Designing a nanobody against a DUF1987 protein

How can a protein grip a surface that mixes acidic side chains, small hydrophobic patches and exposed backbone? Polar groups give up water when they are buried and need new partners, while nonpolar groups need a close fit. This is the problem posed by a site of helix, loop and strand on a DUF1987 domain-containing protein from a Bacteroidales bacterium. All structures and binding effects here are inferred by computation, not observed.

Target sequence: MKRKAPVSKDLIIEATRTTLGVEYLYSKGVLRLLGDSYPENAADFFQPLLQWVNEYVRVPHEQTTVEFRVKYFNTSSSRYIFQIMEILHVFEAQGNTVQVVWRSQGQDDDMLETWRELMDELEMVYTVESE

Starting nanobody: QVQLVESGGGLVQAGGSLRLSCAASGFTYRIHLTHWYRQAPGKEREWVAAITGRKATTHYADSVKGRFTISRDNAKNTVYLQMNSLKPEDTAVYYCNVAYNDESNRQKRYWGQGTQVTVSS

Co-folded model of the target and the binder:
């Protein structure tokens, strides 16, 4: 797993078999998660993402796109994903445009329903796209 | 077909109050978030306040906090902006905007036509 220090710059983490790829692109306003998530230590993996997102939302951004290309995430990961999206929902409610996209990857739709339940709890609007 | 109609604007003296309404009709989708924005002549659009759909959590821009209150009447499908202690710098066209998912689970945002608020000194 590769990780960059979270300042006001990009956070890029290469995916592993058990941890998500991360492409958090500050100047482009793109926050992308890819792959599978069942890390041995979810806090160690996700805390840098939370720290990055908390810093990102401290100033206005005209457009933010959150993209999920995720096949699987376990319960501990879902708690952190919820926290990340909660921060972004507050950010959207403060007048910043946030677009949320789930990219369905063929036969991986069982996680989509779990993800929809998280978004519904937050009252977050989203788009589901096939790819 | 969703329609969003703002009303309640007008001319008022500084220190006065107005209540804006944003009435939604043709509404079969759950609105997740309603915003008020404003735009003064020659300036960029400025966010003012927001209310969430189910929990009714409210948020305000610093420039209006303590003076403006956003609220919702679910029976009328209407969101209100109560504006107190109005200042000349509050002069603008006020727009409501709603965010929702359509029946195809696609993210949509819809703007009203706007209502003019003019605050004289």
């Amino acid at each position: 797993m590769k990780r960059k220090a979270p300042v006001s710059k990009d956070l890029i983490i290469e995916a592993t078999r058990t941890t998500l790829g991360v492409e958090y692109l500050y100047s482009k306003g793109v926050l992308r998660l890819l792959g599978d998530s069942y890390p041995e230590n979810a806090a160690d993996f996700f805390q840098p993402l939370l720290q990055w997102v908390n810093e990102y939302v401290r100033v206005p951004h005209e457009q933010t796109t959150v993209e999920f290309r995720v096949k699987y995430f376990n319960t501990s990961s879902s708690r952190y994903i919820f926290q990340i999206m909660e921060i972004l929902h507050v950010f959207e409610a403060q007048g910043n445009t946030v677009q949320v996209v789930w990219r369905s990857q063929g036969q991986d739709d069982d996680m989509l329903e779990t993800w929809r339940e998280l978004m519904d709890e937050l009252e977050m609007v989203y788009t589901v796209e096939s790819e | 077909q969703v329609q969003l109609v703002e009303s309640g604007g007008g001319l008022v003296q500084a220190g006065g109050s107005l209540r804006l309404s944003c009435a939604a009709s043709g509404f079969t989708y759950r609105i997740h978030l309603t915003h008020w924005y404003r735009q003064a002549p020659g300036k960029e659009r400025e966010w003012v306040a927001a209310i969430t759909g189910r929990k009714a959590t409210t948020h305000y821009a610093d420039s209006v906090k303590g003076r403006f209150t956003i609220s919702r009447d679910n029976a009328k499908n209407t969101v209100y902006l109560q504006m107190n202690s109005l200042k000349p710098e509050d002069t603008a066209v006020y727009y409501c905007n709603v965010a929702y998912n359509d029946e195809s689970n696609r993210q949509k945002r819809y703007w009203g036509q706007g209502t003019q608020v003019t605050v004289s000194s």

Numbering runs sequentially along each chain, without an antibody scheme. Each variant is made from, and compared with, the best design so far, called the working design.

What happens if we change the binder's leucine 33 to lysine in CDR1 and tyrosine 100 to leucine in CDR3?

Prediction: The pair is strongly harmful. Leu33 originally rests against the target's helix at Glu92 and Ala93, while Tyr100 only grazes target Val125. The variant has no reliable modelled placement. A charge may be unwelcome where leucine sits, but the two effects cannot be separated.

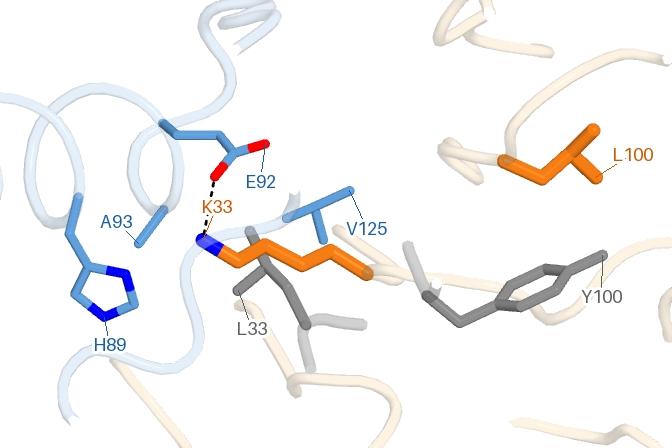
Leucine 33 to lysine and tyrosine 100 to leucine near target His89, Glu92, Ala93 and Val125, with old side chains gray, new ones orange and target residues blue. In every panel, a dashed line is a polar contact in that particular model; the text goes by what most predictions agree on, which may be fewer bonds.

How does the binder fare with asparagine 105 to glutamate, in CDR3?

Prediction: Computed binding goes up sharply, and this becomes the working design. The asparagine hardly reaches the target. Glutamate lies against target Arg116, Tyr126 and Val128, forming a salt bridge with Arg116, a hydrogen bond with Tyr126 and a backbone-to-backbone bond with Val128. Binder Arg106 also pairs with target Glu129. Extra length and a negative charge plausibly anchor the loop here.

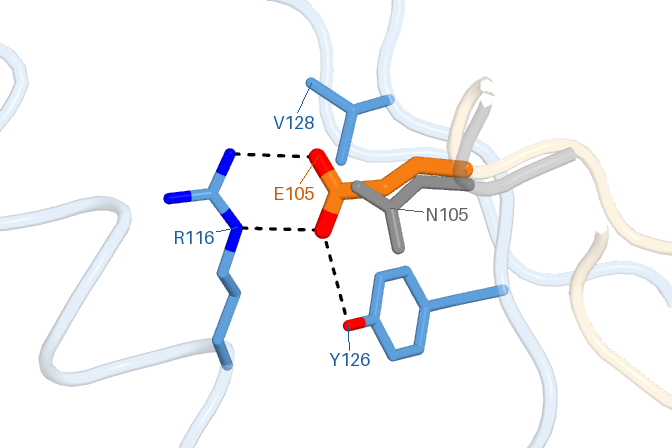
Asparagine 105 to glutamate, with target Arg116, Tyr126 and Val128.

What about histidine 32 to leucine in CDR1, together with asparagine 101 to tyrosine in CDR3?

Prediction: The variant ranks far worse, with no dependable binding arrangement. In the working design, His32 sits against target Glu123 and Val125, while Asn101 touches Val125 and Tyr126 and hydrogen-bonds to the Tyr126 backbone. Losing either polar side chain, or adding tyrosine's bulk, could be responsible.

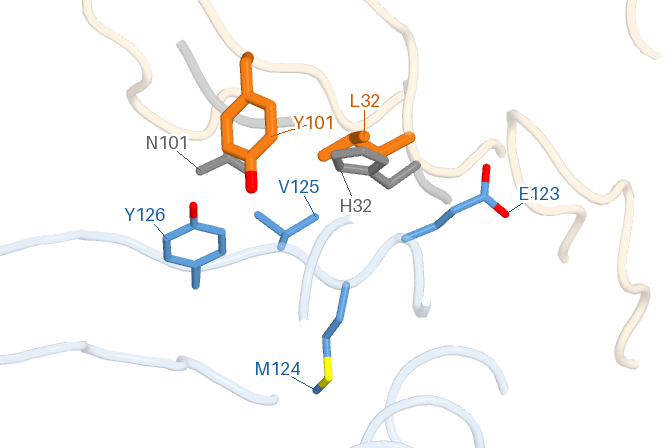
Histidine 32 to leucine and asparagine 101 to tyrosine, with target residues Glu123 through Tyr126.

Suppose we change leucine 33 to threonine and asparagine 101 to glycine?

Prediction: This is computed to be highly unfavorable, and the binder's position becomes uncertain. Threonine offers less nonpolar surface to target Glu92 and Ala93, and glycine leaves no side chain to meet Val125 and Tyr126. Either loss might loosen the fit.

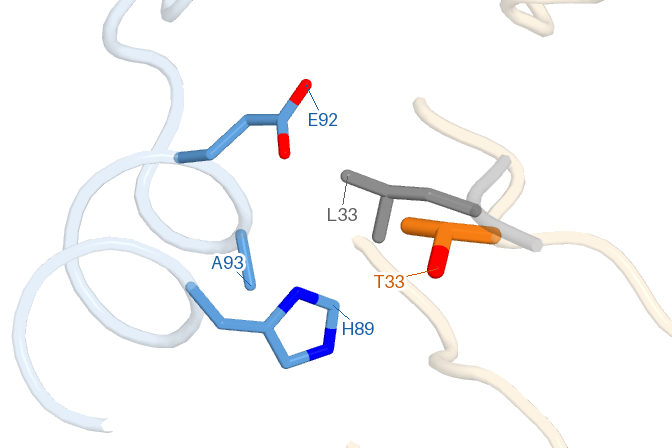
Leucine 33 to threonine, laid onto the earlier design's pose, with target His89, Glu92 and Ala93.

What follows from leucine 33 to glycine with glutamate 105 to glutamine?

Prediction: Computed binding drops steeply, and no trustworthy complex emerges. Glycine removes the side chain facing the target's helix. Glutamine keeps glutamate's shape but cannot form a salt bridge with target Arg116. This pair cannot tell us what that charge alone is worth.

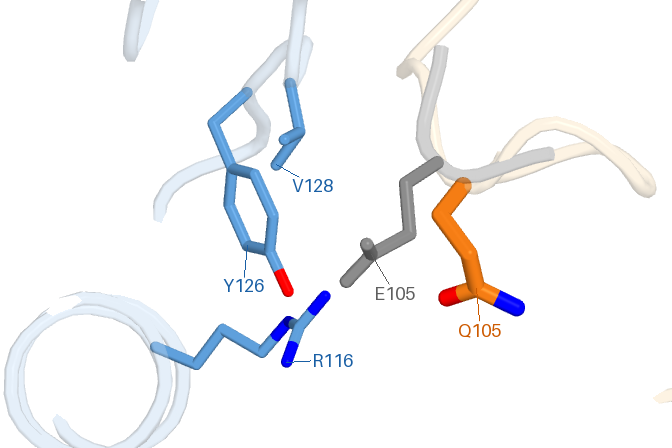
Glutamate 105 to glutamine, laid onto the earlier design's pose, with target Arg116, Tyr126 and Val128.

And leucine 33 to phenylalanine, combined with tyrosine 100 to leucine?

Prediction: The combination is very harmful. The binder shifts, and residue 33 leaves target Glu92 and Ala93 for His89, Leu122 and a backbone hydrogen bond to Glu123. Leu100 only brushes Glu123. Binder His35, Tyr37 and Trp47 find new contacts, but His32 loses target Val125, Trp47 loses Gly95, and Arg54 loses its bond to the Glu121 backbone. The ring may be too large for the original arrangement, though the second mutation could contribute.

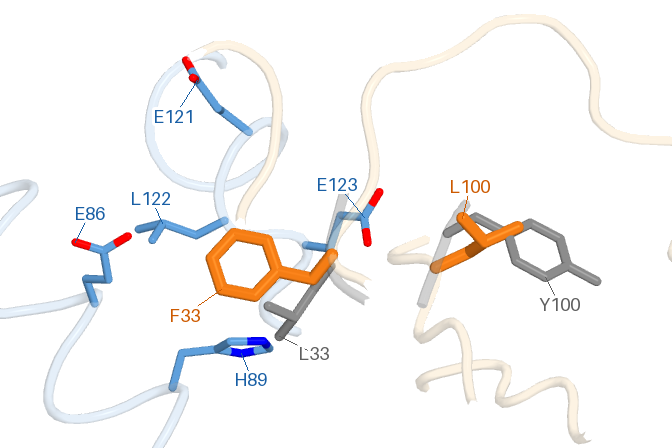
Leucine 33 to phenylalanine and tyrosine 100 to leucine, with the old binder laid onto the new pose, near target Glu86, His89, Glu121, Leu122 and Glu123.

What does glycine 53 to alanine do in CDR2?

Prediction: It is harmless but brings no gain, so glycine stays. Residue 53 goes from a glancing contact with target Glu123 to bonding with it through the binder's backbone, and Lys55 gains a similar bond. Binder Arg54, however, loses its salt bridge to Glu123. The changes may roughly cancel.

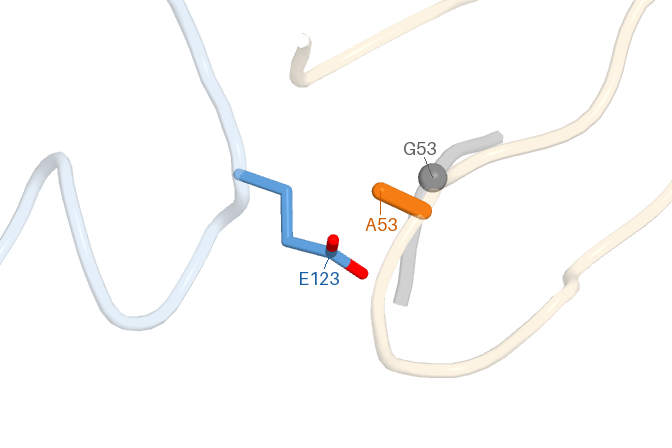
Glycine 53 to alanine, with target Glu123.

How about histidine 32 to lysine, along with arginine 106 to isoleucine in CDR3?

Prediction: The variant ranks better, and both mutations enter the working design. Lys32 keeps the contacts with target Glu123 and Val125 while adding a salt bridge to Asp120 and a hydrogen bond to the Met124 backbone. Ile106 gives up arginine's pairing with target Glu129 and only skims Tyr126 and Thr127. A long, positive side chain suits the acidic loop, but neither mutation is tested alone.

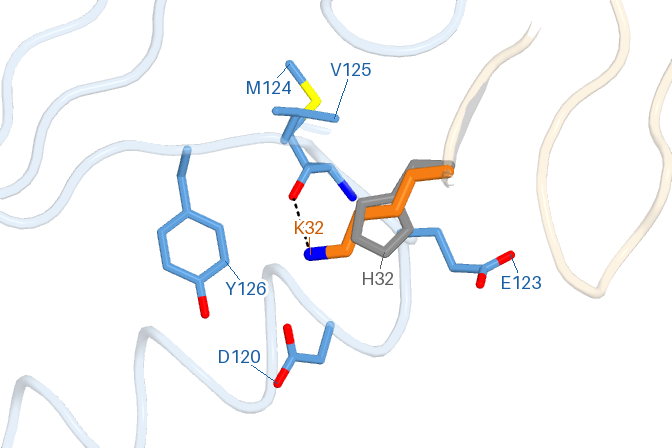
Histidine 32 to lysine, with target Asp120 and Glu123 through Tyr126.

What is the effect of tyrosine 100 to aspartate?

Prediction: Computed binding is essentially unchanged, and tyrosine is retained. Both side chains make only faint contact with target Val125. Binder Leu33 gains contact with His89, while Lys32 loses its links to target Asp120, Met124 and Val125. That these losses cost so little cautions against crediting those links with the previous gain.

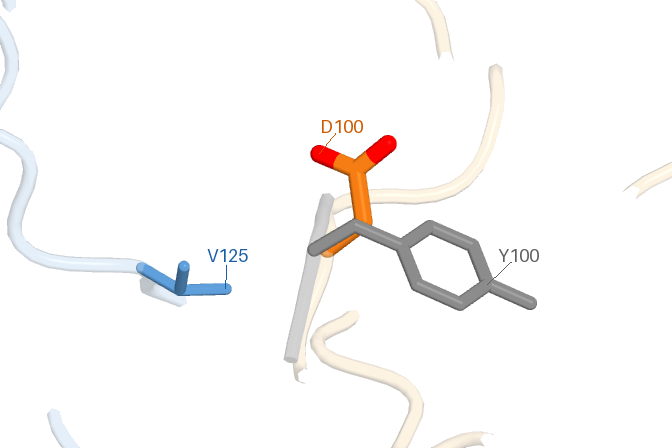
Tyrosine 100 to aspartate, with target Val125.

What if we change arginine 30 to proline in CDR1 and alanine 56 to lysine in CDR2?

Prediction: The pair is helpful and joins the working design. Arg30 only grazes target Glu123, and Pro30 has no lasting target contact, nor does either residue at 56. Nearby, binder Thr52 and the Lys55 backbone gain hydrogen bonds to Glu123. Proline might stiffen its loop, or lysine might complement the acidic surface from a distance, but direct contacts do not explain the result.

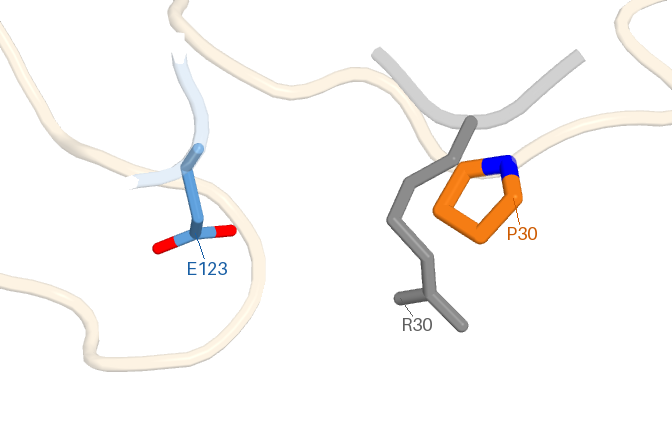
Arginine 30 to proline, with target Glu123.

Where does leucine 33 to asparagine, with alanine 99 to serine in CDR3, take us?

Prediction: The variant ranks much worse and lacks a credible docked position. Leu33 and Ala99 present nonpolar surfaces to target Ala93 and Val125, respectively. Polar replacements may shed water there without finding partners.

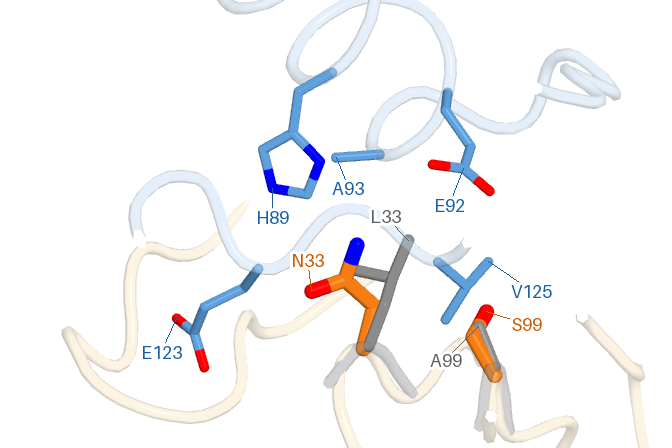
Leucine 33 to asparagine and alanine 99 to serine, laid onto the earlier design's pose, with target His89, Glu92, Ala93, Glu123 and Val125.

How do alanine 50 to isoleucine in CDR2 and isoleucine 106 to valine play out?

Prediction: Together they are computed to be strongly unfavorable. Residue 50 still touches target Ala93, but binder Leu33 and His35 no longer do, and Gln107 loses its hydrogen bond to the target's Val100 backbone. Val106 settles against target Thr127 and binder Lys55 bonds to the Glu121 backbone, without making up the difference. The larger Ile50 may hold its neighbors off the helix, although it is not tested alone.

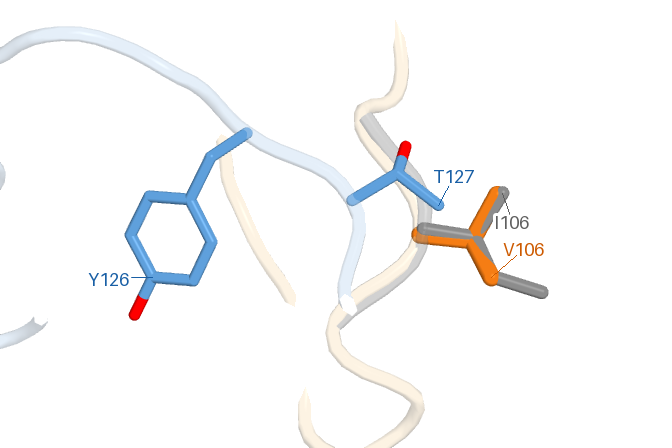
Isoleucine 106 to valine, with target Tyr126 and Thr127.

What does leucine 33 to tyrosine do by itself?

Prediction: Computed binding goes down. Tyrosine reaches target His89 and Val125 and hydrogen-bonds to Glu92, but gives up leucine's snug contact with Glu92 and Ala93. Binder Thr52, Lys55 and Gln107 gain contacts, while Arg54 loses its bond to the target's Glu121 backbone. Leucine's fit against the helix appears to matter more than the new interactions.

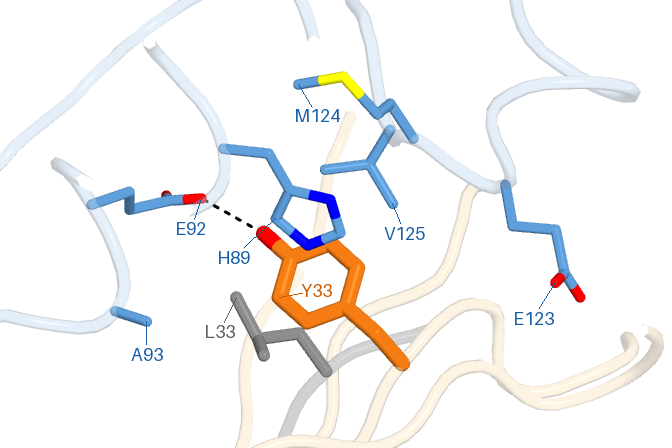
Leucine 33 to tyrosine, with target His89, Glu92, Ala93 and Glu123 through Val125.

What comes of glycine 53 to serine with isoleucine 106 to threonine?

Prediction: The pair is neutral and is not carried forward. Residue 53 keeps its backbone bond to target Glu123, and residue 106 stays at the fringe of Tyr126 and Thr127. Binder His59 gains target Val90 and Gln107 bonds to the Val98 backbone, while Glu105 loses close contact with Tyr126. Both mutated positions seem to tolerate a small polar side chain.

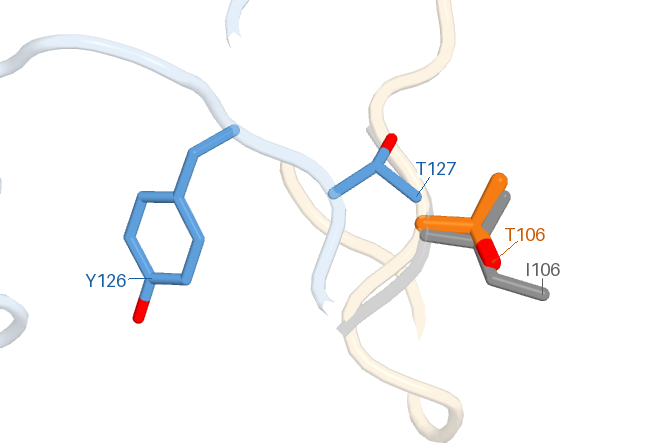
Isoleucine 106 to threonine, with target Tyr126 and Thr127.

What happens with glutamine 107 to phenylalanine, in CDR3?

Prediction: This mutation is harmful. The ring still lies against target Gln99, Val125 and Tyr126, and the binder's backbone keeps its bonds to Tyr126 and Thr127. But phenylalanine cannot reproduce glutamine's hydrogen bond to the target's Val100 backbone, and binder Arg109 loses its bond to the Val98 backbone. This strand apparently needs polar partners.

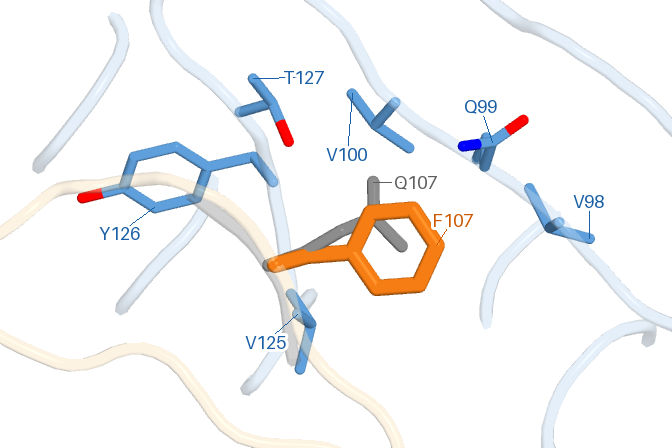
Glutamine 107 to phenylalanine, with target Val98 through Val100 and Val125 through Thr127.

The best design overall carries arginine 30 to proline, histidine 32 to lysine, alanine 56 to lysine, asparagine 105 to glutamate and arginine 106 to isoleucine. It ranks far better than the start, with a confidently predicted interface.

Final nanobody: QVQLVESGGGLVQAGGSLRLSCAASGFTYPIKLTHWYRQAPGKEREWVAAITGRKKTTHYADSVKGRFTISRDNAKNTVYLQMNSLKPEDTAVYYCNVAYNDESEIQKRYWGQGTQVTVSS

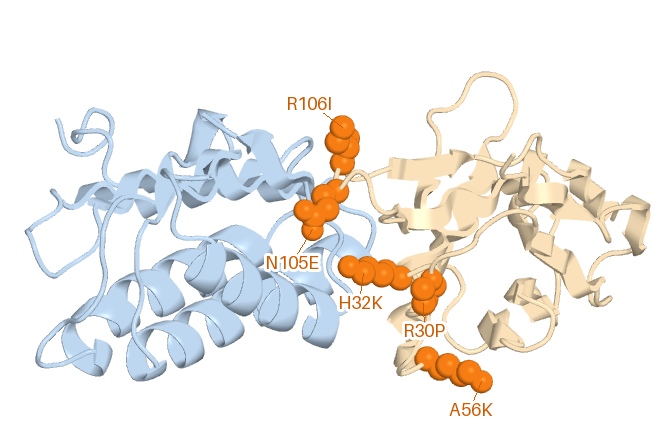
The whole final complex, with the target pale blue, the binder pale orange and side chains that differ from the start as orange spheres.

So what does this target want? At its helix, around Glu92 and Ala93, the predictions favor a compact nonpolar fit from binder Leu33 and Ala50, supported by His35, Trp47 and His59. At its acidic stretch, from Asp120 to Glu123, they favor positive charges and hydrogen-bond donors, supplied by binder Lys32, Thr52, Arg54, Lys55 and the CDR2 backbone.

From CDR3, they favor a long acidic side chain at 105 facing target Arg116, the clearest single gain, and glutamine at 107 to satisfy the target's backbone. Binder Ala99 and Asn101 cover target Val125, and Arg109 pairs with Glu92. Binder positions 53, 100 and 106 appear more permissive. The predictions argue against aromatic rings at 33 or 107 and, less certainly because the mutations come in pairs, against small or polar residues at 33, bulk at 50, and replacing Ala99 or Asn101.